Mutational analysis of a nanobody designed against a Brachyspira EIIB subunit

The target was PTS transporter subunit EIIB from Brachyspira, possibly a single domain of it: MDIKKIASDIVQVAGKENIISVSSCATRLRLIVKDRSLIDDAKMQAIDGVNGVFFNSNQYQIVLGTEIVKNVYDAVVALGVSGINK

The starting nanobody, numbered sequentially along its chain, was: QVQLVETGGGLVQTGGSLRLSCKASGRTSSIFAMGWFRQAPGKERDFVAKIKFILGSITYADSVKGRFTISRDNASNMVYLLMNNLKPEDTAVYYCAAGILRREPGGYLLVYAYWGQGTQVTVSS

Modelled complex:
Amino acid sequence: MDIKKIASDIVQVAGKENIISVSSCATRLRLIVKDRSLIDDAKMQAIDGVNGVFFNSNQYQIVLGTEIVKNVYDAVVALGVSGINK
Amino acid sequence: QVQLVETGGGLVQTGGSLRLSCKASGRTSSIFAMGWFRQAPGKERDFVAKIKFILGSITYADSVKGRFTISRDNASNMVYLLMNNLKPEDTAVYYCAAGILRREPGGYLLVYAYWGQGTQVTVSS
Repeated sequence: MDIKKIASDIVQVAGKENIISVSSCATRLRLIVKDRSLIDDAKMQAIDGVNGVFFNSNQYQIVLGTEIVKNVYDAVVALGVSGINK
Repeated sequence: QVQLVETGGGLVQTGGSLRLSCKASGRTSSIFAMGWFRQAPGKERDFVAKIKFILGSITYADSVKGRFTISRDNASNMVYLLMNNLKPEDTAVYYCAAGILRREPGGYLLVYAYWGQGTQVTVSS
């Protein structure tokens, strides 16, 4: 599974300029975005490693599972998206 | 409702090849992905390969990458698994599965809701 390609595809589908910040939890990557309506859910769902998409608590959430979520988060931050550290 | 029928299983020697086929019928417009899973006796069912219908994204388990190829024929609702360089550890019942996007509060989850009856693959030494 190509973590860098997954991260790149997520950022492209969401729109890099549309993403305010990224965080992760147990299984999900969470995006705060400027305009949720710009994101094509079917295209996001089609990305390798994506097992679900949700919009809850004003966040766009991408289910990646426990094995890859941290690595994808790191790769998204490496593409220049602002990561939220706790 | 979706029905899946696997064909192409059988007995083959180590190093040999087989091609599995899966035909989907019924309400196939709901299918988002199709994949192959396998289960050896006394083991849990393991992922082998999948193809998502949007963008054509393909994923392989590490144990089969470079040896197995999944492909899809949209016109006939067929998904294939070409298995090359077979090993005894590939011996299992191979299941075709169809994934749908199940509506959930706030979004959608990919679930493999439809399964075939399986086809036996036996790799002899």

All structures and effects on binding described here are estimates from a structure prediction model, and none was measured.

The mutation Y108->K, in CDR3 of the nanobody, left predicted binding about the same. Y108 had formed a main-chain hydrogen bond with V53, in a strand of the target. Lysine kept this bond and added one from its own backbone to target Q45. The aromatic ring therefore seemed dispensable, but lysine offered no advantage and was not retained.

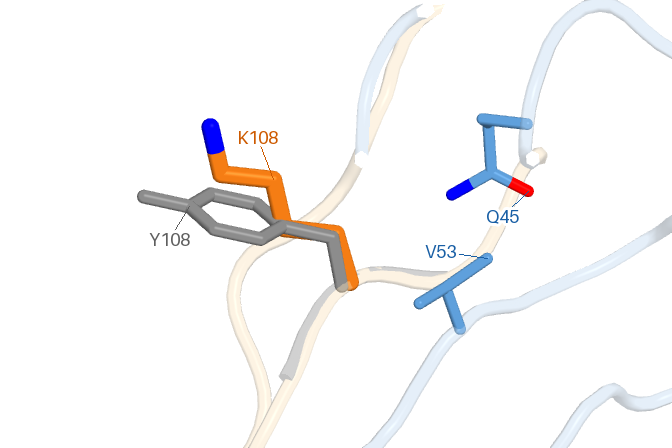
Y108->K beside target Q45 and V53, with the old side chain in gray, the new one in orange and target residues in blue. Dashes in these pictures mark polar contacts in a single prediction; only those that persist from model to model count as bonds in the text.

Together, K52->F in CDR2 and L101->I in CDR3 were predicted to impair binding severely. In the parent sequence, K52 donated hydrogen bonds to the target backbone at Q45, I47 and V50, where a helix gives way to a loop, and L101 rested against Q45. The mutant could not be placed reliably on the target. Phenylalanine cannot replace the bonds of an ammonium group, although the isoleucine may also have contributed.

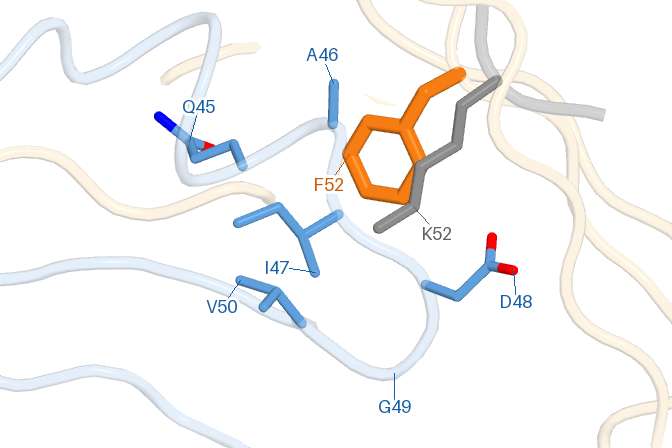
K52->F with target residues Q45 through V50.

The Y108->M mutant ranked about level with the parent sequence, which was kept. Methionine preserved the main-chain bond to target V53, again suggesting that the backbone at this position mattered more than the ring.

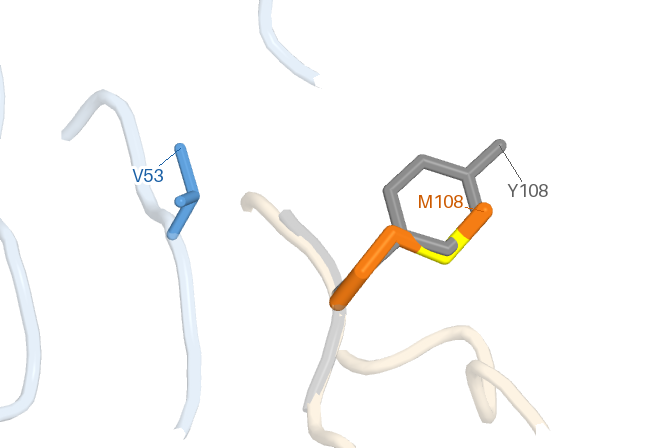
Y108->M beside target V53.

Combining Y108->W with L110->Y was expected to reduce affinity greatly. Both original CDR3 residues paired with the target through their backbones, Y108 with V53 and L110 with N51, and L110 also lay against N51. The mutant had no dependable binding mode. Larger rings might have crowded this close pairing, but their separate effects were unknown.

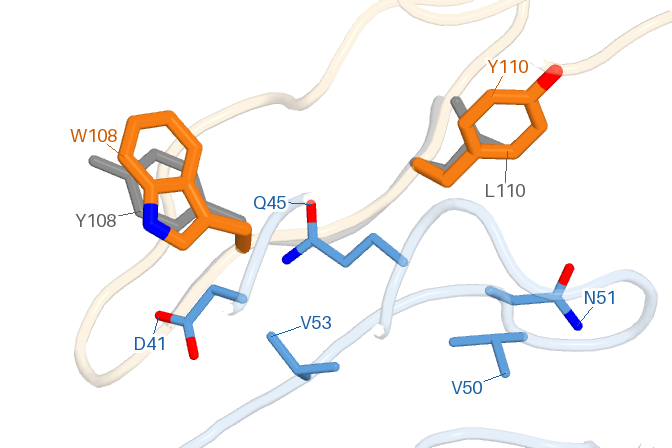
Y108->W and L110->Y with target D41, Q45, V50, N51 and V53.

G107->D, also in CDR3, ranked far worse than the parent sequence. The glycine had only grazed target V53 and F54, yet with aspartate the model found no convincing complex. Since G107 lay between residues that were hydrogen bonded to the target strand, there may have been no room for a side chain.

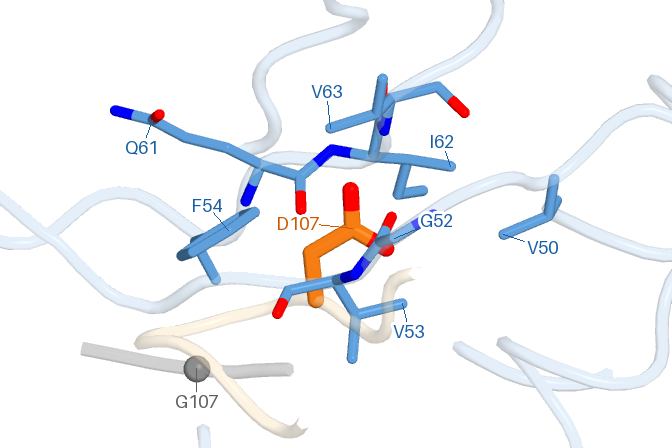
G107->D laid onto the earlier design's pose, among target residues including G52, V53 and F54.

The CDR3 pair Y108->S and L109->R was predicted to improve binding. Serine kept the main-chain bond to target V53 and engaged Q45 through both its backbone and its hydroxyl. L109 had brushed target Q45, N51, G52 and F54, whereas arginine lay against the F54 ring, albeit near the like charge of target R28. Nanobody I54 also gained contact with target A42. The gain could not be assigned to either mutation alone, and both entered the parent sequence.

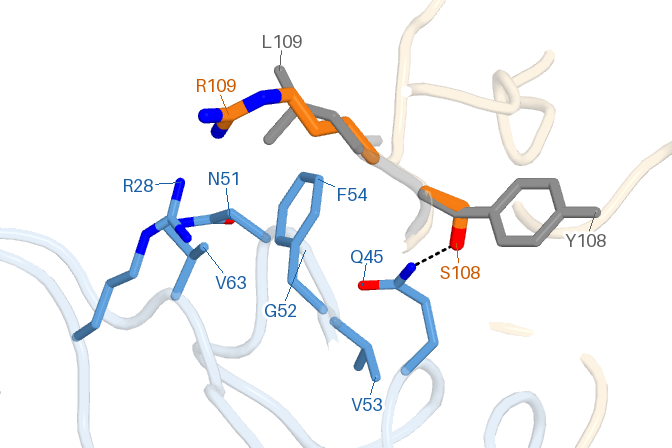
Y108->S and L109->R with target residues including R28, Q45, V53 and F54.

On this background, G107->T was predicted to impair binding greatly. The light contact of glycine with target V53 and F54 gave way to an uncertain placement of the whole nanobody. Threonine is uncharged, so charge alone was unlikely to explain the intolerance at this position.

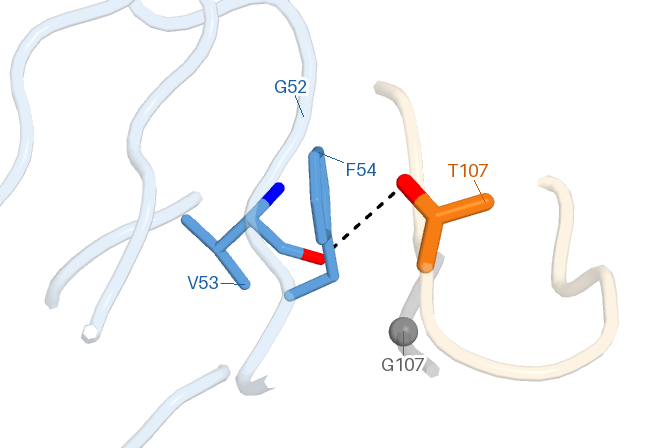
G107->T beside target G52, V53 and F54.

The conservative mutation R109->K was expected to reduce affinity. Lysine lost the contact with target F54 and only skimmed Q45, N51 and G52. The flat guanidinium group of arginine can lie against an aromatic ring, and this apparently outweighed any repulsion from target R28. Positive charge alone did not seem sufficient, and arginine was kept.

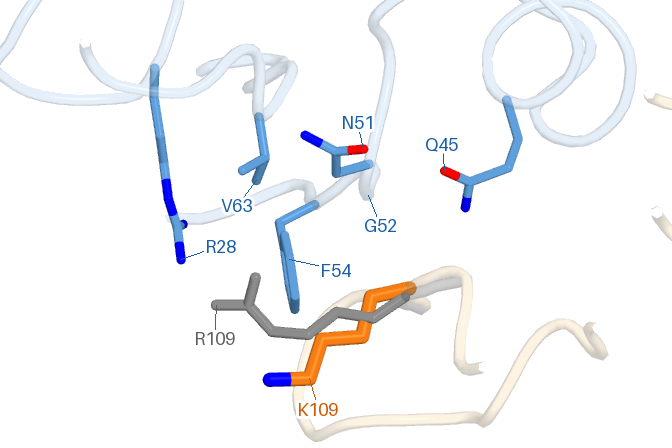
R109->K with target residues including R28, N51, G52 and F54.

With G106->V, the nanobody ranked far worse. The CDR3 glycine had made a main-chain hydrogen bond with target F55, and no reliable complex emerged once it was replaced. Valine has much less conformational freedom and may have kept the loop from lying along the strand.

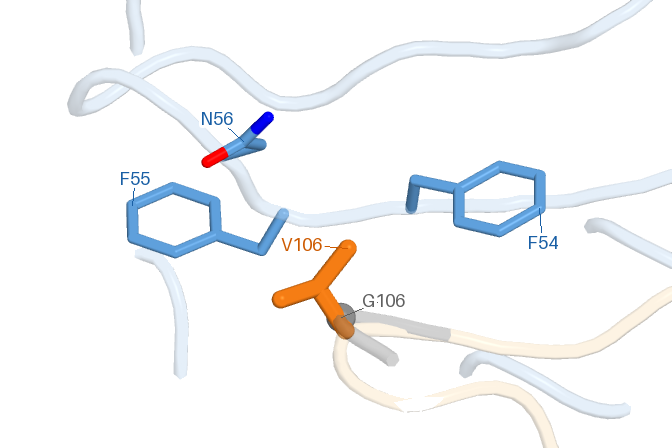
G106->V beside target F54, F55 and N56.

A mutant carrying I54->Y in CDR2 and E104->K in CDR3 ranked worse than the parent sequence. Tyrosine met the same helical target residues as isoleucine, A42, K43 and A46, and lysine lay against target F54 as glutamate had. These unchanged contacts did not explain the decline or show which mutation caused it.

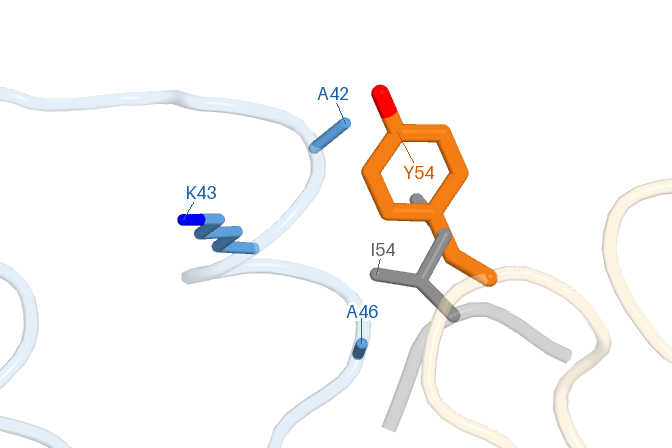
I54->Y against target A42, K43 and A46.

A large reduction in affinity was expected for L110->H. Leucine had been joined to target N51 by a main-chain bond, while the histidine mutant could not be positioned with any certainty. Histidine has the same backbone groups, so its rigid, polar ring was the likely difficulty, in keeping with the earlier mutant that contained tyrosine here.

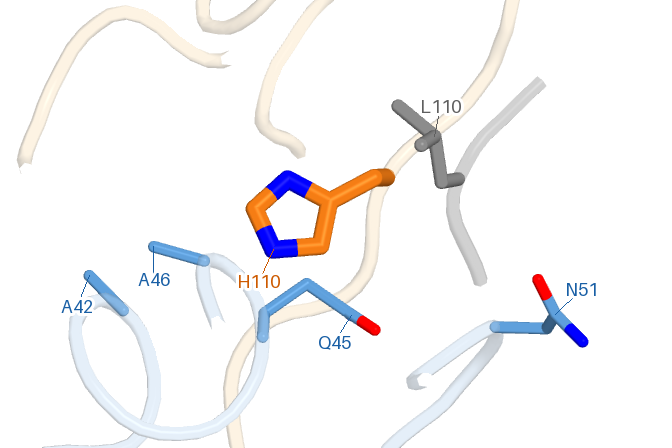
L110->H laid onto the earlier design's pose, with target A42, Q45, A46 and N51.

In CDR2, S57->T was predicted to improve binding. Threonine preserved the hydrogen bond from serine to the backbone of target A46 and additionally rested against D48 in the following loop. Its extra methyl group probably filled space without displacing the hydroxyl. The mutation was carried forward.

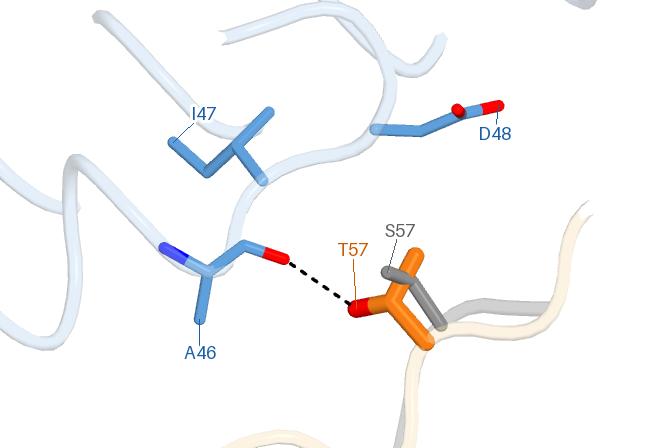
S57->T beside target A46, I47 and D48.

Introducing L55->G in CDR2 with S108->T in CDR3 made little difference to expected affinity. Glycine gave up the leucine's contact with target A46. Threonine kept the side-chain bond to target Q45 and the main-chain bond to V53, but lost the bond from its backbone to Q45, while nanobody L110 settled against target N51. Losses and gains may have cancelled, and neither mutation was adopted.

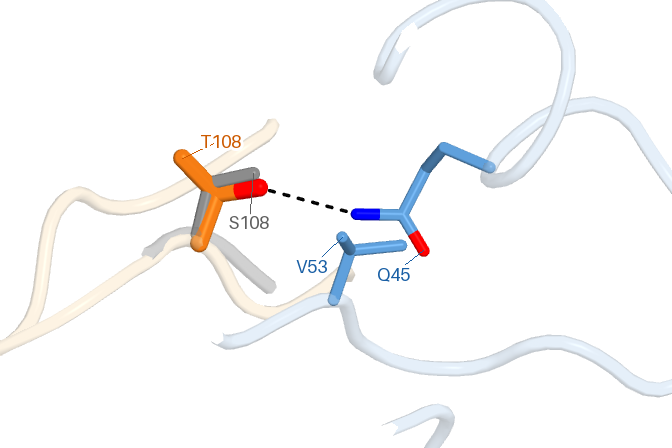
S108->T beside target Q45 and V53.

K52->L was predicted to impair binding severely. Leucine could not supply the hydrogen bonds that lysine made to the target backbone at Q45, I47 and V50, and the model no longer settled on a binding mode. Carbonyl groups at the end of a helix lack their usual partners and suit a positively charged donor. This single mutation suggested that losing K52 would have sufficed to explain the earlier result with phenylalanine.

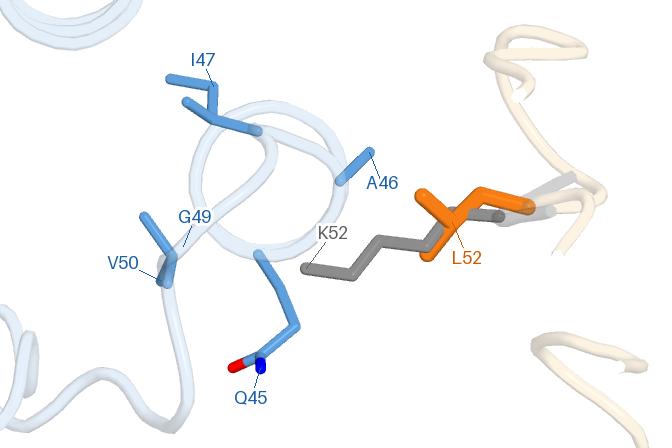
K52->L with target Q45, A46, I47, G49 and V50.

The CDR3 mutant Y112->F ranked essentially the same as the parent sequence. Neither residue made lasting contact with the target, so removing the hydroxyl presumably changed little at the interface. Tyrosine remained in place.

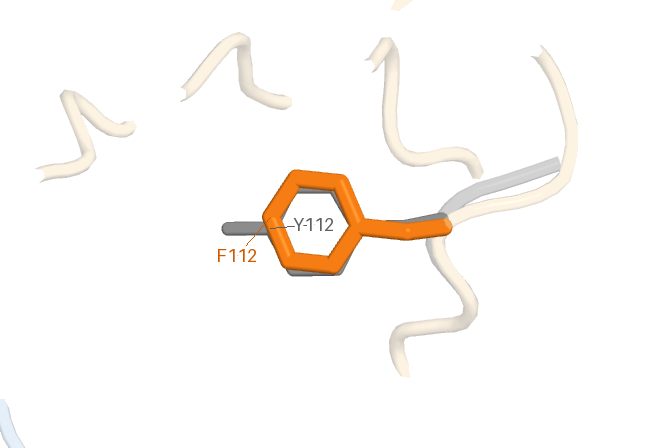
Y112->F, with no target residue close enough to be drawn.

I54->L was expected to enhance affinity. In the current parent sequence, isoleucine touched only A42 of the target helix, whereas leucine also reached K43 and A46. Branching farther from the backbone may have let it fit the alanines and the aliphatic part of the lysine more closely. This explanation was tentative, because isoleucine had reached the same residues in an earlier model. Leucine joined the parent sequence.

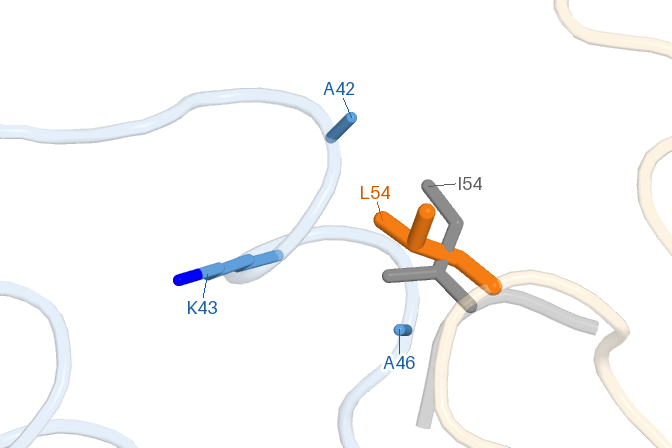
I54->L against target A42, K43 and A46.

The S108->D mutant ranked far worse. Serine had been hydrogen bonded to target Q45 and V53, but aspartate held no persistent contact, and nanobody T59 no longer lay against target D48. Because tyrosine, lysine and methionine had all been accommodated here earlier, size was an unlikely cause. A short, negatively charged side chain may have been costly to bury beside the paired backbones.

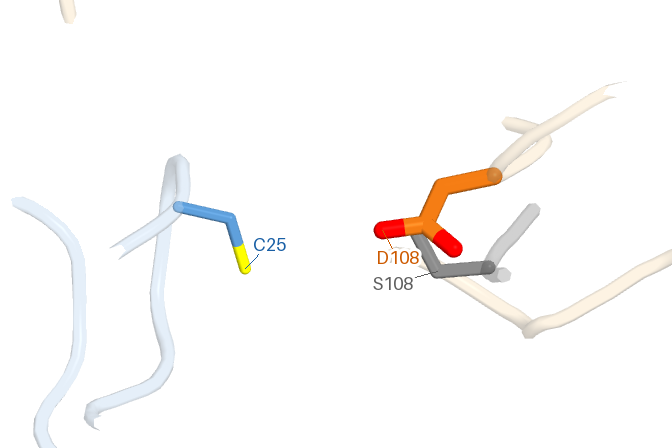
S108->D with the old binder laid onto the new pose and target C25 drawn.

Pairing L54->F with G106->Q was predicted to impair binding greatly. Nanobody F54 still covered target A42, K43 and A46, and Q106 kept the main-chain bond to target F55 while adding contact with N56. The contacts thus gave no account of the loss. Strain from replacing glycine would agree with the valine result, but a poorly fitting ring at position 54 was also possible.

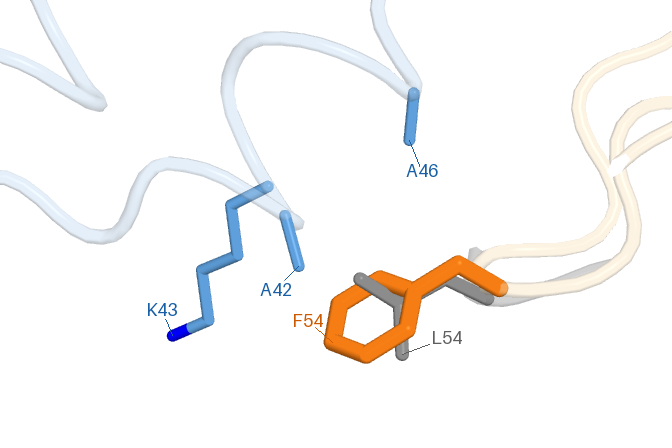
L54->F against target A42, K43 and A46.

For G107->L, the expected reduction in affinity was large. Where glycine had lain lightly against target V53 and F54, leucine left the nanobody without a well-defined placement. Charged, polar and hydrophobic replacements had all behaved alike, pointing to a need for the small size or backbone flexibility of glycine.

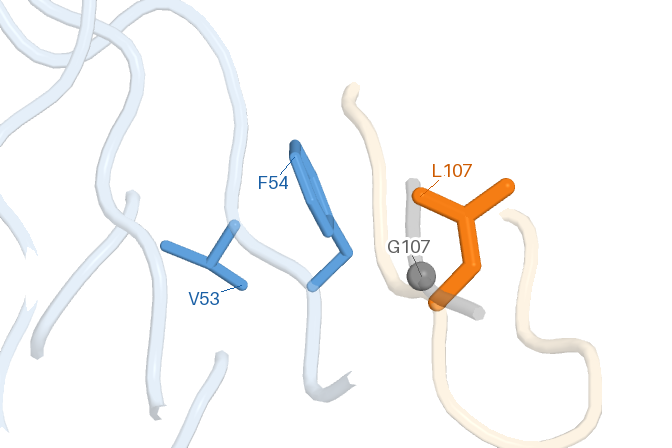
G107->L beside target V53 and F54.

The best design overall carried I54->L, S57->T, Y108->S and L109->R. It ranked far better than the starting nanobody, and its interface was predicted with confidence.

Its sequence was: QVQLVETGGGLVQTGGSLRLSCKASGRTSSIFAMGWFRQAPGKERDFVAKIKFLLGTITYADSVKGRFTISRDNASNMVYLLMNNLKPEDTAVYYCAAGILRREPGGSRLVYAYWGQGTQVTVSS

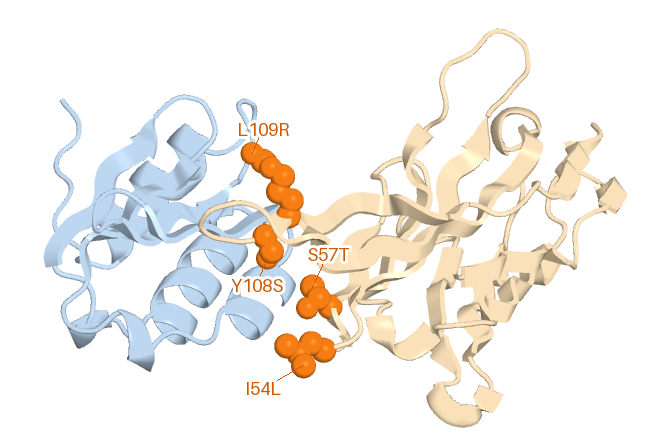
The final complex, with the target in pale blue, the nanobody in pale orange and side chains that differ from the start as orange spheres.

Taken together, the predictions favored a binder that engaged both the target helix with its following loop, from A42 to V50, and the strand from N51 to F55. On the helix side, CDR2 needed lysine at position 52 to bond with the target backbone at Q45, I47 and V50. Leucine was preferred at 54, against target A42, K43 and A46, and threonine at 57, bonded to A46 and touching D48. Nanobody T59 also bonded to target D48, and F32 and L101 lay against Q45, although none of these was tested alone.

Along the strand, CDR3 paired its backbone at positions 106, 108 and 110 with target F55, V53 and N51, respectively. The predictions favored glycine at 106 and 107, arginine at 109 against target F54, and leucine at 110. Position 108 accepted several side chains, and the best design had a small hydroxyl residue there that could reach target Q45.

The changes to avoid were hydrophobic replacements for K52, side chains at 107 and probably 106, aspartate at 108, lysine at 109 and histidine at 110. Aromatic residues at 54 and tyrosine at 110 were also suspect, though they appeared only in double mutants.